# A nanobody against an Enterococcus PASTA domain-containing protein

Target sequence: MKLVTEKVFSQSISLDSVVSQQTAAGTKIARQEEMKVQISKGKPLVVPNYANYTLEEARELSGKISAVLKSTYSETIPFGHFISQNIAAGTELDEKDNPPTIEVVYSEGRPYVKDLRKNTLEGDLPKLFFETYSSKGANITYDVYYLDSDQPKGTVVEMSSYGEYLPLNANLTIGISLGNIQPAADSPATANEPKEEEQPEEAD

Starting nanobody: QVQLQESGGGLVQPGGSLRLSCAASGDVSSIRLIGWYRQSPGKQRELVATIRSDGITNHVYSVKGRFTISRENAKNAWYLQMNSLKPEDTGVYYCHAYITRYEQSWGQGTQVTVSS

Predicted complex (target, then binder):
Amino acid sequence: MKLVTEKVFSQSISLDSVVSQQTAAGTKIARQEEMKVQISKGKPLVVPNYANYTLEEARELSGKISAVLKSTYSETIPFGHFISQNIAAGTELDEKDNPPTIEVVYSEGRPYVKDLRKNTLEGDLPKLFFETYSSKGANITYDVYYLDSDQPKGTVVEMSSYGEYLPLNANLTIGISLGNIQPAADSPATANEPKEEEQPEEAD
Amino acid sequence: QVQLQESGGGLVQPGGSLRLSCAASGDVSSIRLIGWYRQSPGKQRELVATIRSDGITNHVYSVKGRFTISRENAKNAWYLQMNSLKPEDTGVYYCHAYITRYEQSWGQGTQVTVSS
């Protein structure tokens, strides 16, 4: 006789207990026959339907299922709304079988460009744009140029767009201070003015 | 070296139009970016619009749909068409040419006054 086991979930039969057997107890089995027995795995872990939860609610979910919440930009799905999950809602998982982490994606809405002027250095732009945009699925790129300014050298001082939402693909032109104009301590009329522009000399 | 000269400023009523011109001389083929800037009374100079040497344009939010930057290659000239002018658009408008990290030029500025 050969015992063949199959593990099945059960809401009522405890872990490792017999759920069913193919052949009734006490039946004589010929040599070489197989006996099939179903053994309980216990209660399943059921993957939530994260579409029923806001991002904030999903962060507060308790339970034995591990989830990682990610975000991506979308032109069509509003901020904070569910986009997808990598394991289908209702999937039954075995707690003892090292269940996978569920990846759940929520919308960031459309990309927003903050006013970076006087608050950001040129050297910070690669990391800032990657973390703010590329890592979340938006292709927002930039080209820098340099201009006369009284701001510290390397400071962002102009942007072609700021304080507005962008499409998922956009290019910005960002002006960087040369730091080559002296701040006007006692001459406010000349701050940030072009080097070639001179105030008229008074004639008396 | 590149020299710039603006023209086309003036006095206009609200809702009116002006076209600013920026004429360039010198090594014009080296220009990588042209920008229009403005400085209103009591404020710092601000960007209005840019045009790259490849023709890509950008306009700041406050002028989108009203102002248009353009280029006329045959004349080495750039324009700022300003429509639906508002009192807030009053200021001195400057043309700026970016060539390299070490070379740029500014024009002298042209006055735009929008007043009823």

The target is a PASTA domain-containing protein from Enterococcus, possibly just one domain of it. Both chains are numbered sequentially, so nanobody positions follow no antibody scheme.

The site centers on a target strand running from Asp143 through Tyr145 and Tyr146 to Leu147, with Asp148 in the loop beyond. The nanobody's CDR3 lies along this stretch, its CDR2 reaches Asp143, Ser160 and Asn171, and its framework meets Glu158 and Glu164. Every structure and outcome here comes from prediction, and none from experiment. Each candidate is built on, and compared with, the best design so far, called the parent.

## Ile56 to arginine

With arginine in place of Ile56 in CDR2, predicted binding is stronger. The isoleucine has no lasting contact with the target, and the arginine only brushes the target's Asn171. The pose shifts, and the nanobody's Gln104 loses a hydrogen bond to the target's Tyr146 backbone. These contacts do not explain the gain, though a positive charge may suit this acidic surface. The candidate becomes the parent.

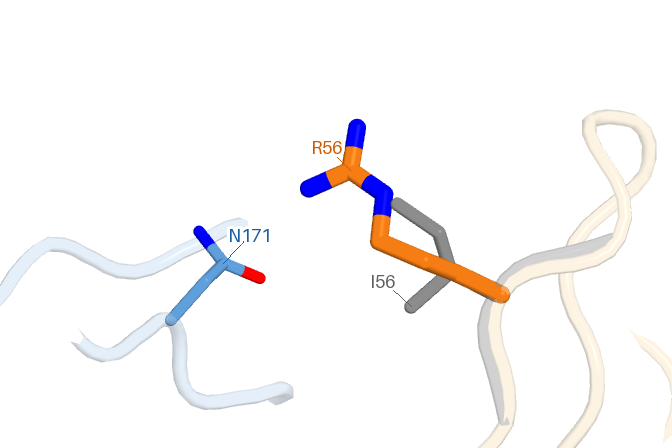
Arginine (orange) in place of Ile56 (gray, overlaid on the new pose), near the target's Asn171 (blue). Only one of the repeated predictions is pictured each time, with dashes for its possible hydrogen bonds; the discussion ignores those that don't recur across predictions.

## Arg101 to serine, Tyr102 to phenylalanine, Gln104 to leucine

Putting serine in place of Arg101, phenylalanine in place of Tyr102 and leucine in place of Gln104 is predicted to impair binding severely. No reliable pose emerges. In the parent's CDR3, Arg101 hydrogen-bonds to the target's Tyr146, Gln104 to the Asp148 backbone, and Tyr102 grazes the target's tail. Serine is short and leucine's side chain cannot hydrogen-bond, but the blame cannot be divided.

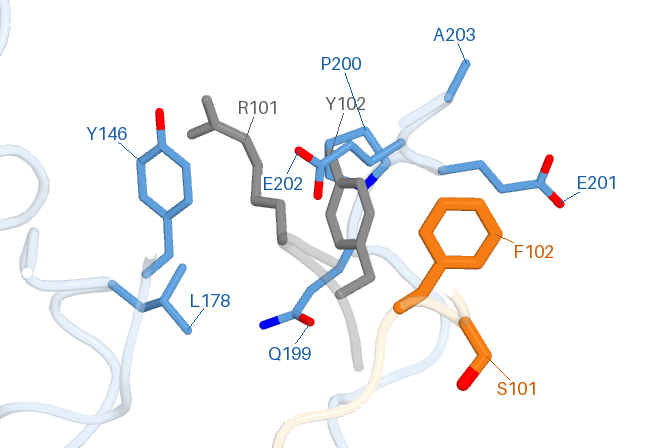
Serine at 101 and phenylalanine at 102, overlaid on the parent's pose, with the target's Tyr146, Leu178 and tail residues 199 to 203.

## Gln104 to lysine

Lysine in place of Gln104, on its own, makes predicted binding much weaker. The glutamine rests against the target's Leu147 and Asp148 while bonding to the latter's backbone. Lysine might seem a natural partner for an aspartate, yet the complex cannot be placed with confidence. The fit of the amide probably matters more than an opposite charge.

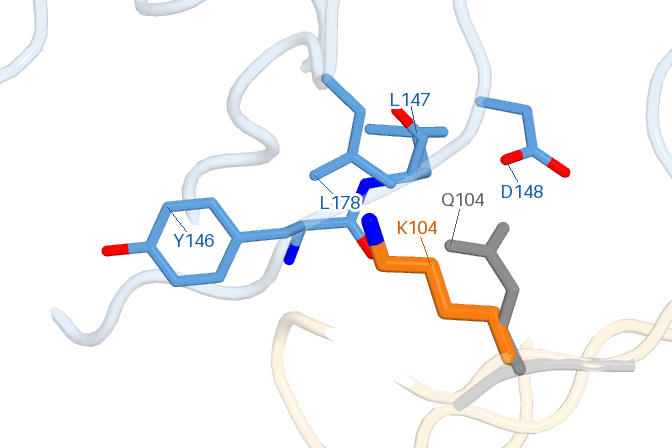
Lysine at 104, overlaid on the parent's pose, beside the target's Tyr146, Leu147 and Asp148.

## Tyr102 to lysine, Glu103 to threonine, Gln104 to asparagine

The candidate with lysine in place of Tyr102, threonine in place of Glu103 and asparagine in place of Gln104 is expected to be a stronger binder. Neither Lys102 nor Thr103 holds a steady contact. Asn104, one carbon shorter than glutamine, keeps the packing on the target's Leu147 and the bond to the Asp148 backbone, and also bonds to the Asp148 side chain.

The pose shifts too: the nanobody's Thr50 now packs against and hydrogen-bonds to the target's Thr173, and Arg56 forms a salt bridge with Asp143. Asparagine is a plausible contributor, but it is not isolated here, and all three mutations carry forward.

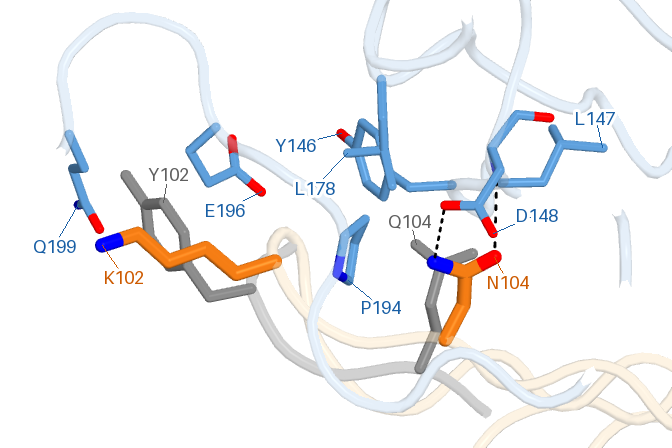
Asparagine at 104 and lysine at 102, with the target's Leu147, Asp148, Pro194 and Gln199.

## Tyr98 to asparagine

Asparagine in place of Tyr98 in CDR3 is predicted to be harmless, with no clear gain. Like the tyrosine, it lies against the target's Tyr145 and Tyr146, and it adds a hydrogen bond to the Tyr146 backbone. That bond may make up for the smaller packing surface. The parent keeps its tyrosine.

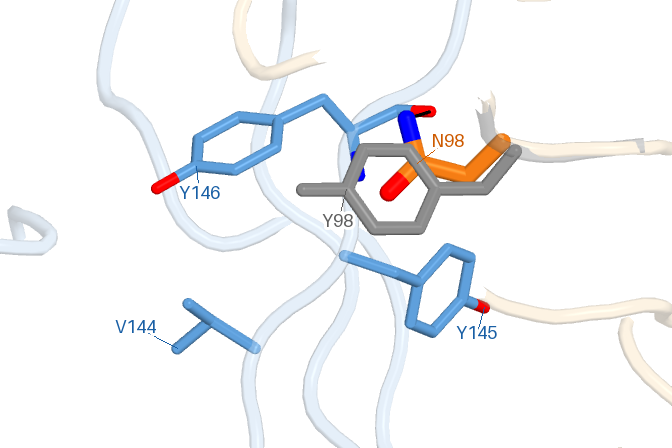
Asparagine at 98 beside the target's Val144, Tyr145 and Tyr146.

## Leu33 to methionine, Thr50 to glutamate, Thr100 to asparagine

Together, methionine in place of Leu33, glutamate in place of Thr50 and asparagine in place of Thr100 are predicted to diminish binding sharply, leaving no dependable pose. The parent's Leu33, in CDR1, sits on the target's Tyr145, Thr50 bonds to Thr173, and Thr100 just reaches Tyr146. Forcing a longer, charged side chain against Thr173 could be costly, though that is only one possible cause.

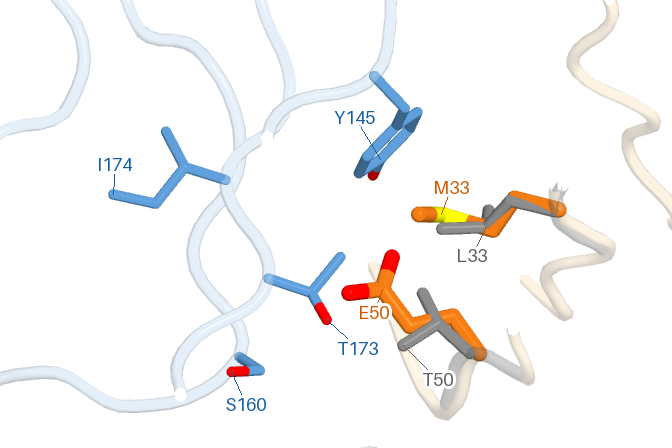
Methionine at 33 and glutamate at 50, overlaid on the parent's pose, with the target's Tyr145, Ser160 and Thr173.

## Asp54 to serine, Thr103 to aspartate, Asn104 to histidine

Predicted binding is far weaker with serine in place of Asp54, aspartate in place of Thr103 and histidine in place of Asn104. The pose becomes uncertain. Of the three original residues, only Asn104 steadily engages the target, so suspicion falls on a ring too bulky to reproduce its bonds to Asp148. The other mutations cannot be cleared.

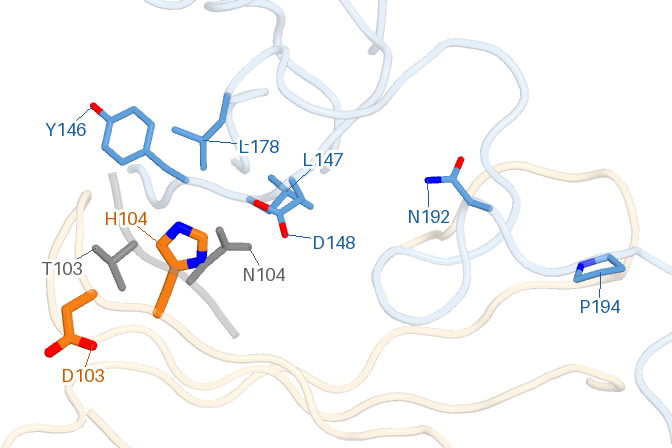
Histidine at 104 and aspartate at 103, with the target's Leu147, Asp148 and Asn192.

## Arg101 to phenylalanine, Asn104 to isoleucine, Ser105 to glycine

Phenylalanine in place of Arg101, isoleucine in place of Asn104 and glycine in place of Ser105 give what is expected to be a much weaker binder, without a settled pose. In this parent, Arg101 forms a salt bridge with the target's Glu122 as well as bonding to Tyr146. Hydrophobic side chains can replace neither those links nor Asn104's bonds to Asp148, and glycine may loosen the loop.

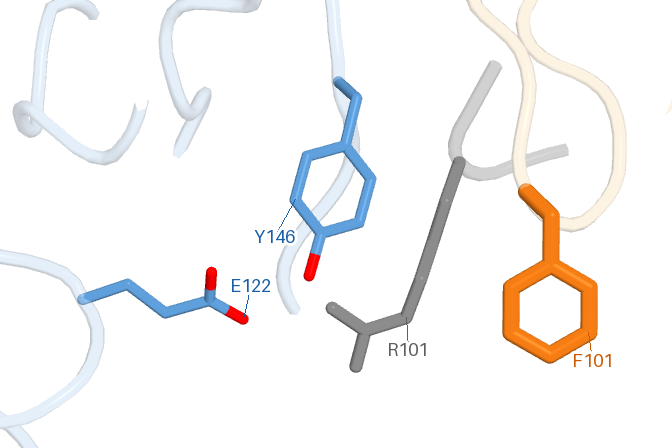
Phenylalanine at 101, overlaid on the parent's pose, near the target's Glu122 and Tyr146.

## Ser105 to asparagine

Asparagine in place of Ser105, in CDR3, is predicted to impair binding. The serine makes glancing contact with the target's Asn192; the asparagine has no steady partner, and the pose moves. So faint a contact hardly explains the loss, which may instead reflect a disturbance of the loop next to Asn104.

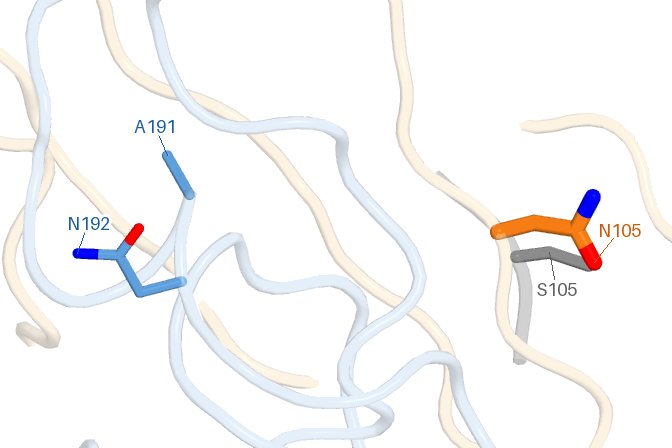
Asparagine at 105, with the target's Ala191 and Asn192.

## Tyr98 to isoleucine

Isoleucine in place of Tyr98 is predicted to be very harmful. No credible pose replaces the one in which tyrosine packs against the target's Tyr145 and Tyr146. Since asparagine is tolerated, losing the ring cannot be the whole reason. Isoleucine branches close to the backbone and may fit poorly where a flat ring or amide lies comfortably.

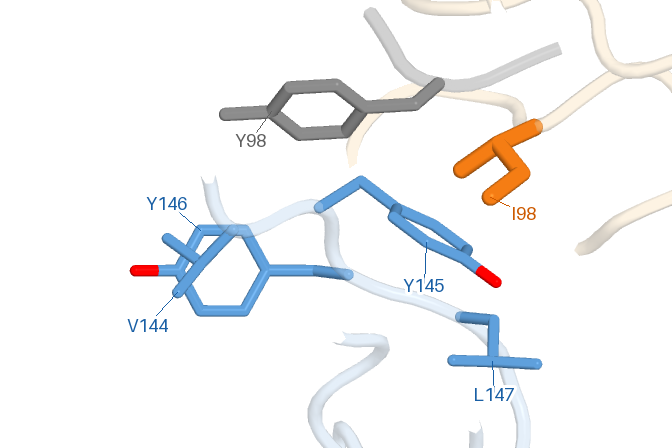
Isoleucine at 98 beside the target's strand from Val144 to Leu147.

## Leu33 to arginine, Thr50 to asparagine, Arg101 to tyrosine

With arginine in place of Leu33, asparagine in place of Thr50 and tyrosine in place of Arg101, predicted binding is much weaker. The original residues engage the target's Tyr145, Thr173 and Tyr146, respectively, and Arg101 also pairs with Glu122. With all three altered and no trustworthy pose to inspect, the cause remains open.

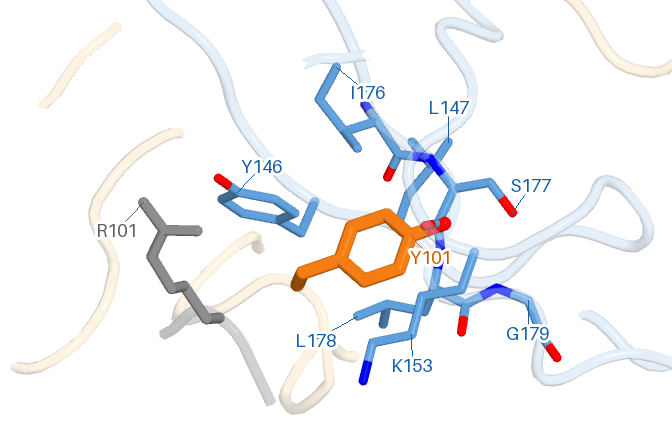
Tyrosine at 101, overlaid on the parent's pose, with the target's Tyr146, Lys153 and Leu178.

## Leu33 to glycine, Asn58 to leucine, Asn104 to glutamine

Glycine in place of Leu33, leucine in place of Asn58 and glutamine in place of Asn104 are predicted to diminish binding greatly, and the docking is unresolved. Glycine removes a side chain that covers the target's Tyr145. In CDR2, Asn58 rests on the target's Ser160 and hydrogen-bonds to Thr173, a bond leucine cannot make. Glutamine supports a pose in earlier parents, which makes the other two mutations likelier culprits.

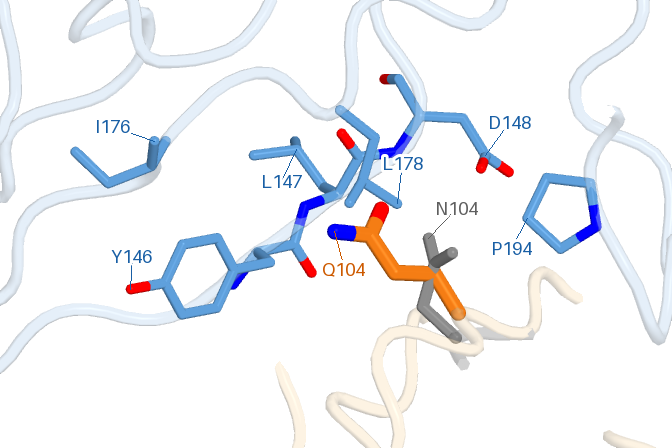
Glutamine at 104, overlaid on the parent's pose, beside the target's Tyr146, Leu147 and Asp148.

## Leu33 to valine, Thr100 to glutamine, Ser105 to asparagine

Combining valine in place of Leu33, glutamine in place of Thr100 and asparagine in place of Ser105 is predicted to be highly harmful. Again no pose is convincing. Asn105 is already unfavorable alone, but less so, suggesting an added cost. Valine may fall short of the target's Tyr145, or glutamine may crowd Tyr146, which Thr100 only skims.

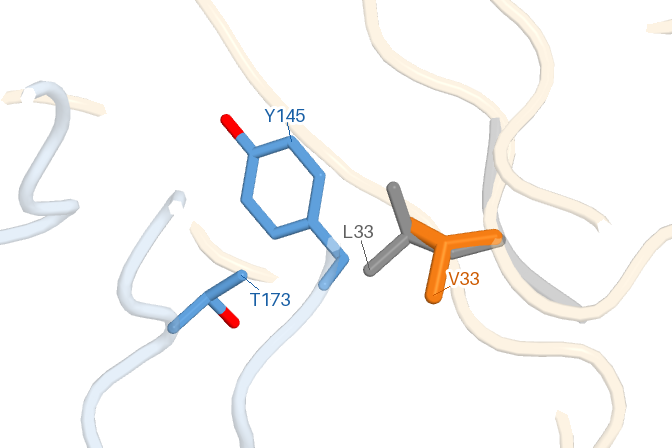
Valine at 33, overlaid on the parent's pose, near the target's Tyr145 and Thr173.

## Tyr98 to phenylalanine

Phenylalanine in place of Tyr98 leaves predicted binding essentially unchanged. The ring still lies against the target's Tyr145 and Tyr146, so the tyrosine's hydroxyl appears dispensable. With nothing gained, the parent stands.

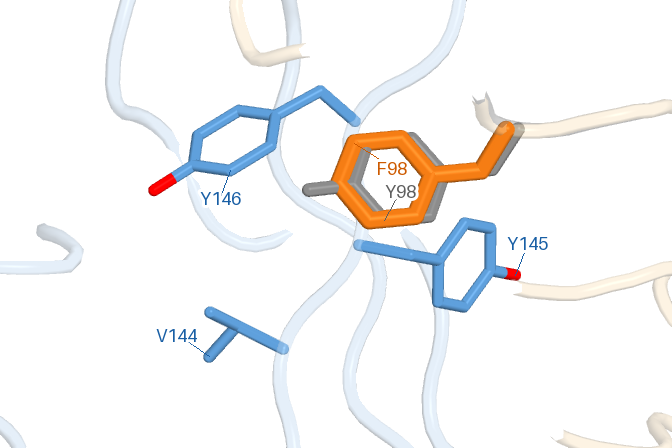
Phenylalanine at 98 beside the target's Val144, Tyr145 and Tyr146.

## Asn104 to aspartate

Aspartate in place of Asn104 is predicted to impair binding drastically, with no well-defined pose. The two side chains have nearly the same shape, so this is an informative comparison. Aspartate lacks the amide hydrogens that asparagine can donate to the target's Asp148, and it brings a negative charge that probably repels that residue.

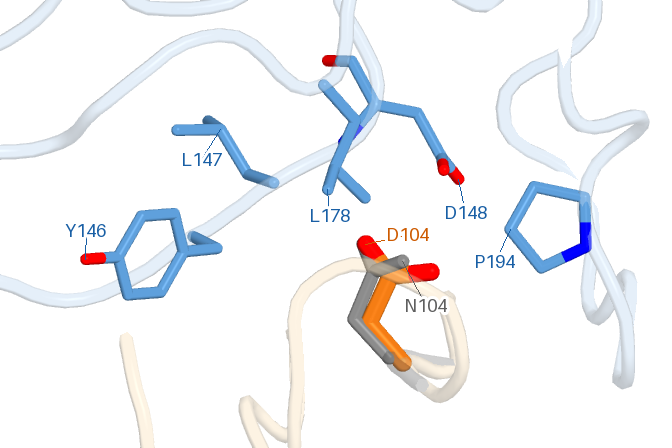
Aspartate at 104, overlaid on the parent's pose, beside the target's Leu147 and Asp148.

## Tyr98 to arginine

Arginine in place of Tyr98 yields a candidate expected to be a far weaker binder. The parent's packing on the target's Tyr145 and Tyr146 gives way to an uncertain pose. Tyrosine, phenylalanine and asparagine all offer a neutral, flat group near the backbone; arginine is presumably too long or too charged for that space.

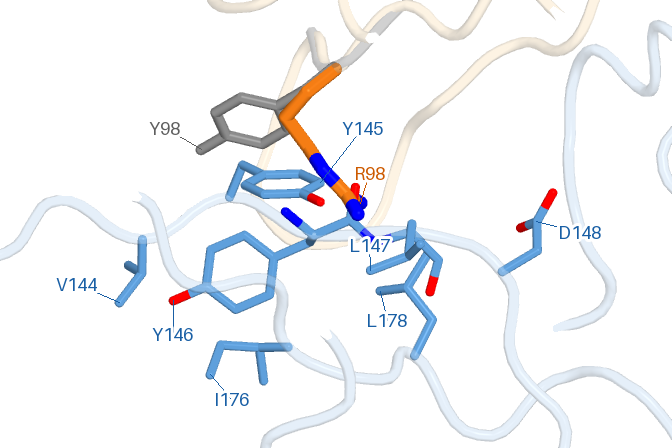
Arginine at 98, overlaid on the parent's pose, with the target's Tyr145, Tyr146 and Asp148.

## Arg52 to threonine

Threonine in place of Arg52 in CDR2 is predicted to boost binding. The arginine's salt bridge with the target's Asp143 disappears, but threonine still packs against that residue, and the nanobody's Arg56 supplies a salt bridge of its own. Meanwhile the nanobody's Asn58 gains a hydrogen bond to the target's Asn171 and contact with Leu172. The smaller side chain may let CDR2 settle closer. This mutation is kept.

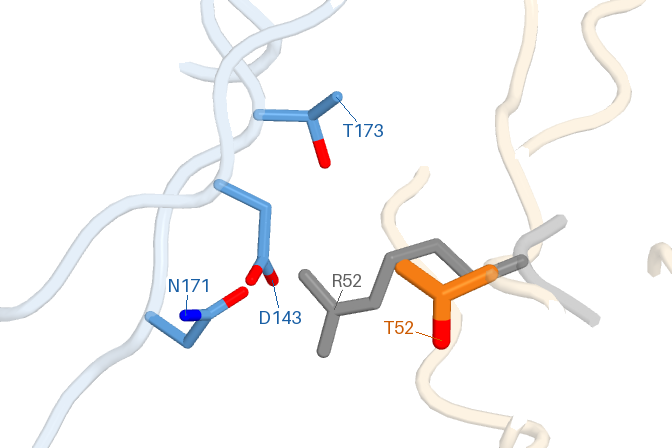
Threonine at 52, with the target's Asp143, Asn171 and Thr173.

## The resulting nanobody

The Thr52 candidate is the best overall, and also carries Arg56, Lys102, Thr103 and Asn104. Its interface is modelled with confidence, and its predicted binding is far stronger than the starting nanobody's.

Final sequence: QVQLQESGGGLVQPGGSLRLSCAASGDVSSIRLIGWYRQSPGKQRELVATITSDGRTNHVYSVKGRFTISRENAKNAWYLQMNSLKPEDTGVYYCHAYITRKTNSWGQGTQVTVSS

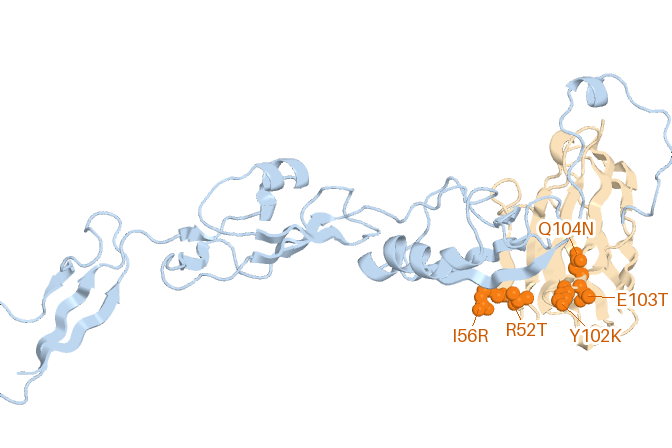
The final complex, with the target pale blue, the nanobody pale orange and the side chains that differ from the start as orange spheres.

## What this target wants from a binder

The predictions favor close packing over the target's Tyr145, Tyr146 and Leu147, supplied by the nanobody's Leu33, Tyr37, His96, Tyr98, Arg101 and Trp106. Position 98 does well with a neutral, flat side chain such as tyrosine, phenylalanine or asparagine, and poorly with isoleucine or arginine.

At the target's Asp148, they favor neutral hydrogen-bond donors: an amide at nanobody position 104, asparagine in the best design, alongside Trp106. Lysine and aspartate at 104 are both best avoided, as is asparagine in place of the neighboring Ser105.

In CDR2, the favored arrangement has Arg56 pairing with the target's Asp143, a compact threonine at 52, and the small polar Thr50 and Asn58 bonding to Thr173, with Asn58 also reaching Asn171. In the framework, Leu47 packs against the target's Glu158 and Lys64 pairs with Glu164, although neither position is varied.

Every candidate that alters Leu33, Thr50, Asn58 or Arg101 is predicted to bind much more weakly. Each carries other mutations too, so keeping these residues is prudent, but their individual importance is untested.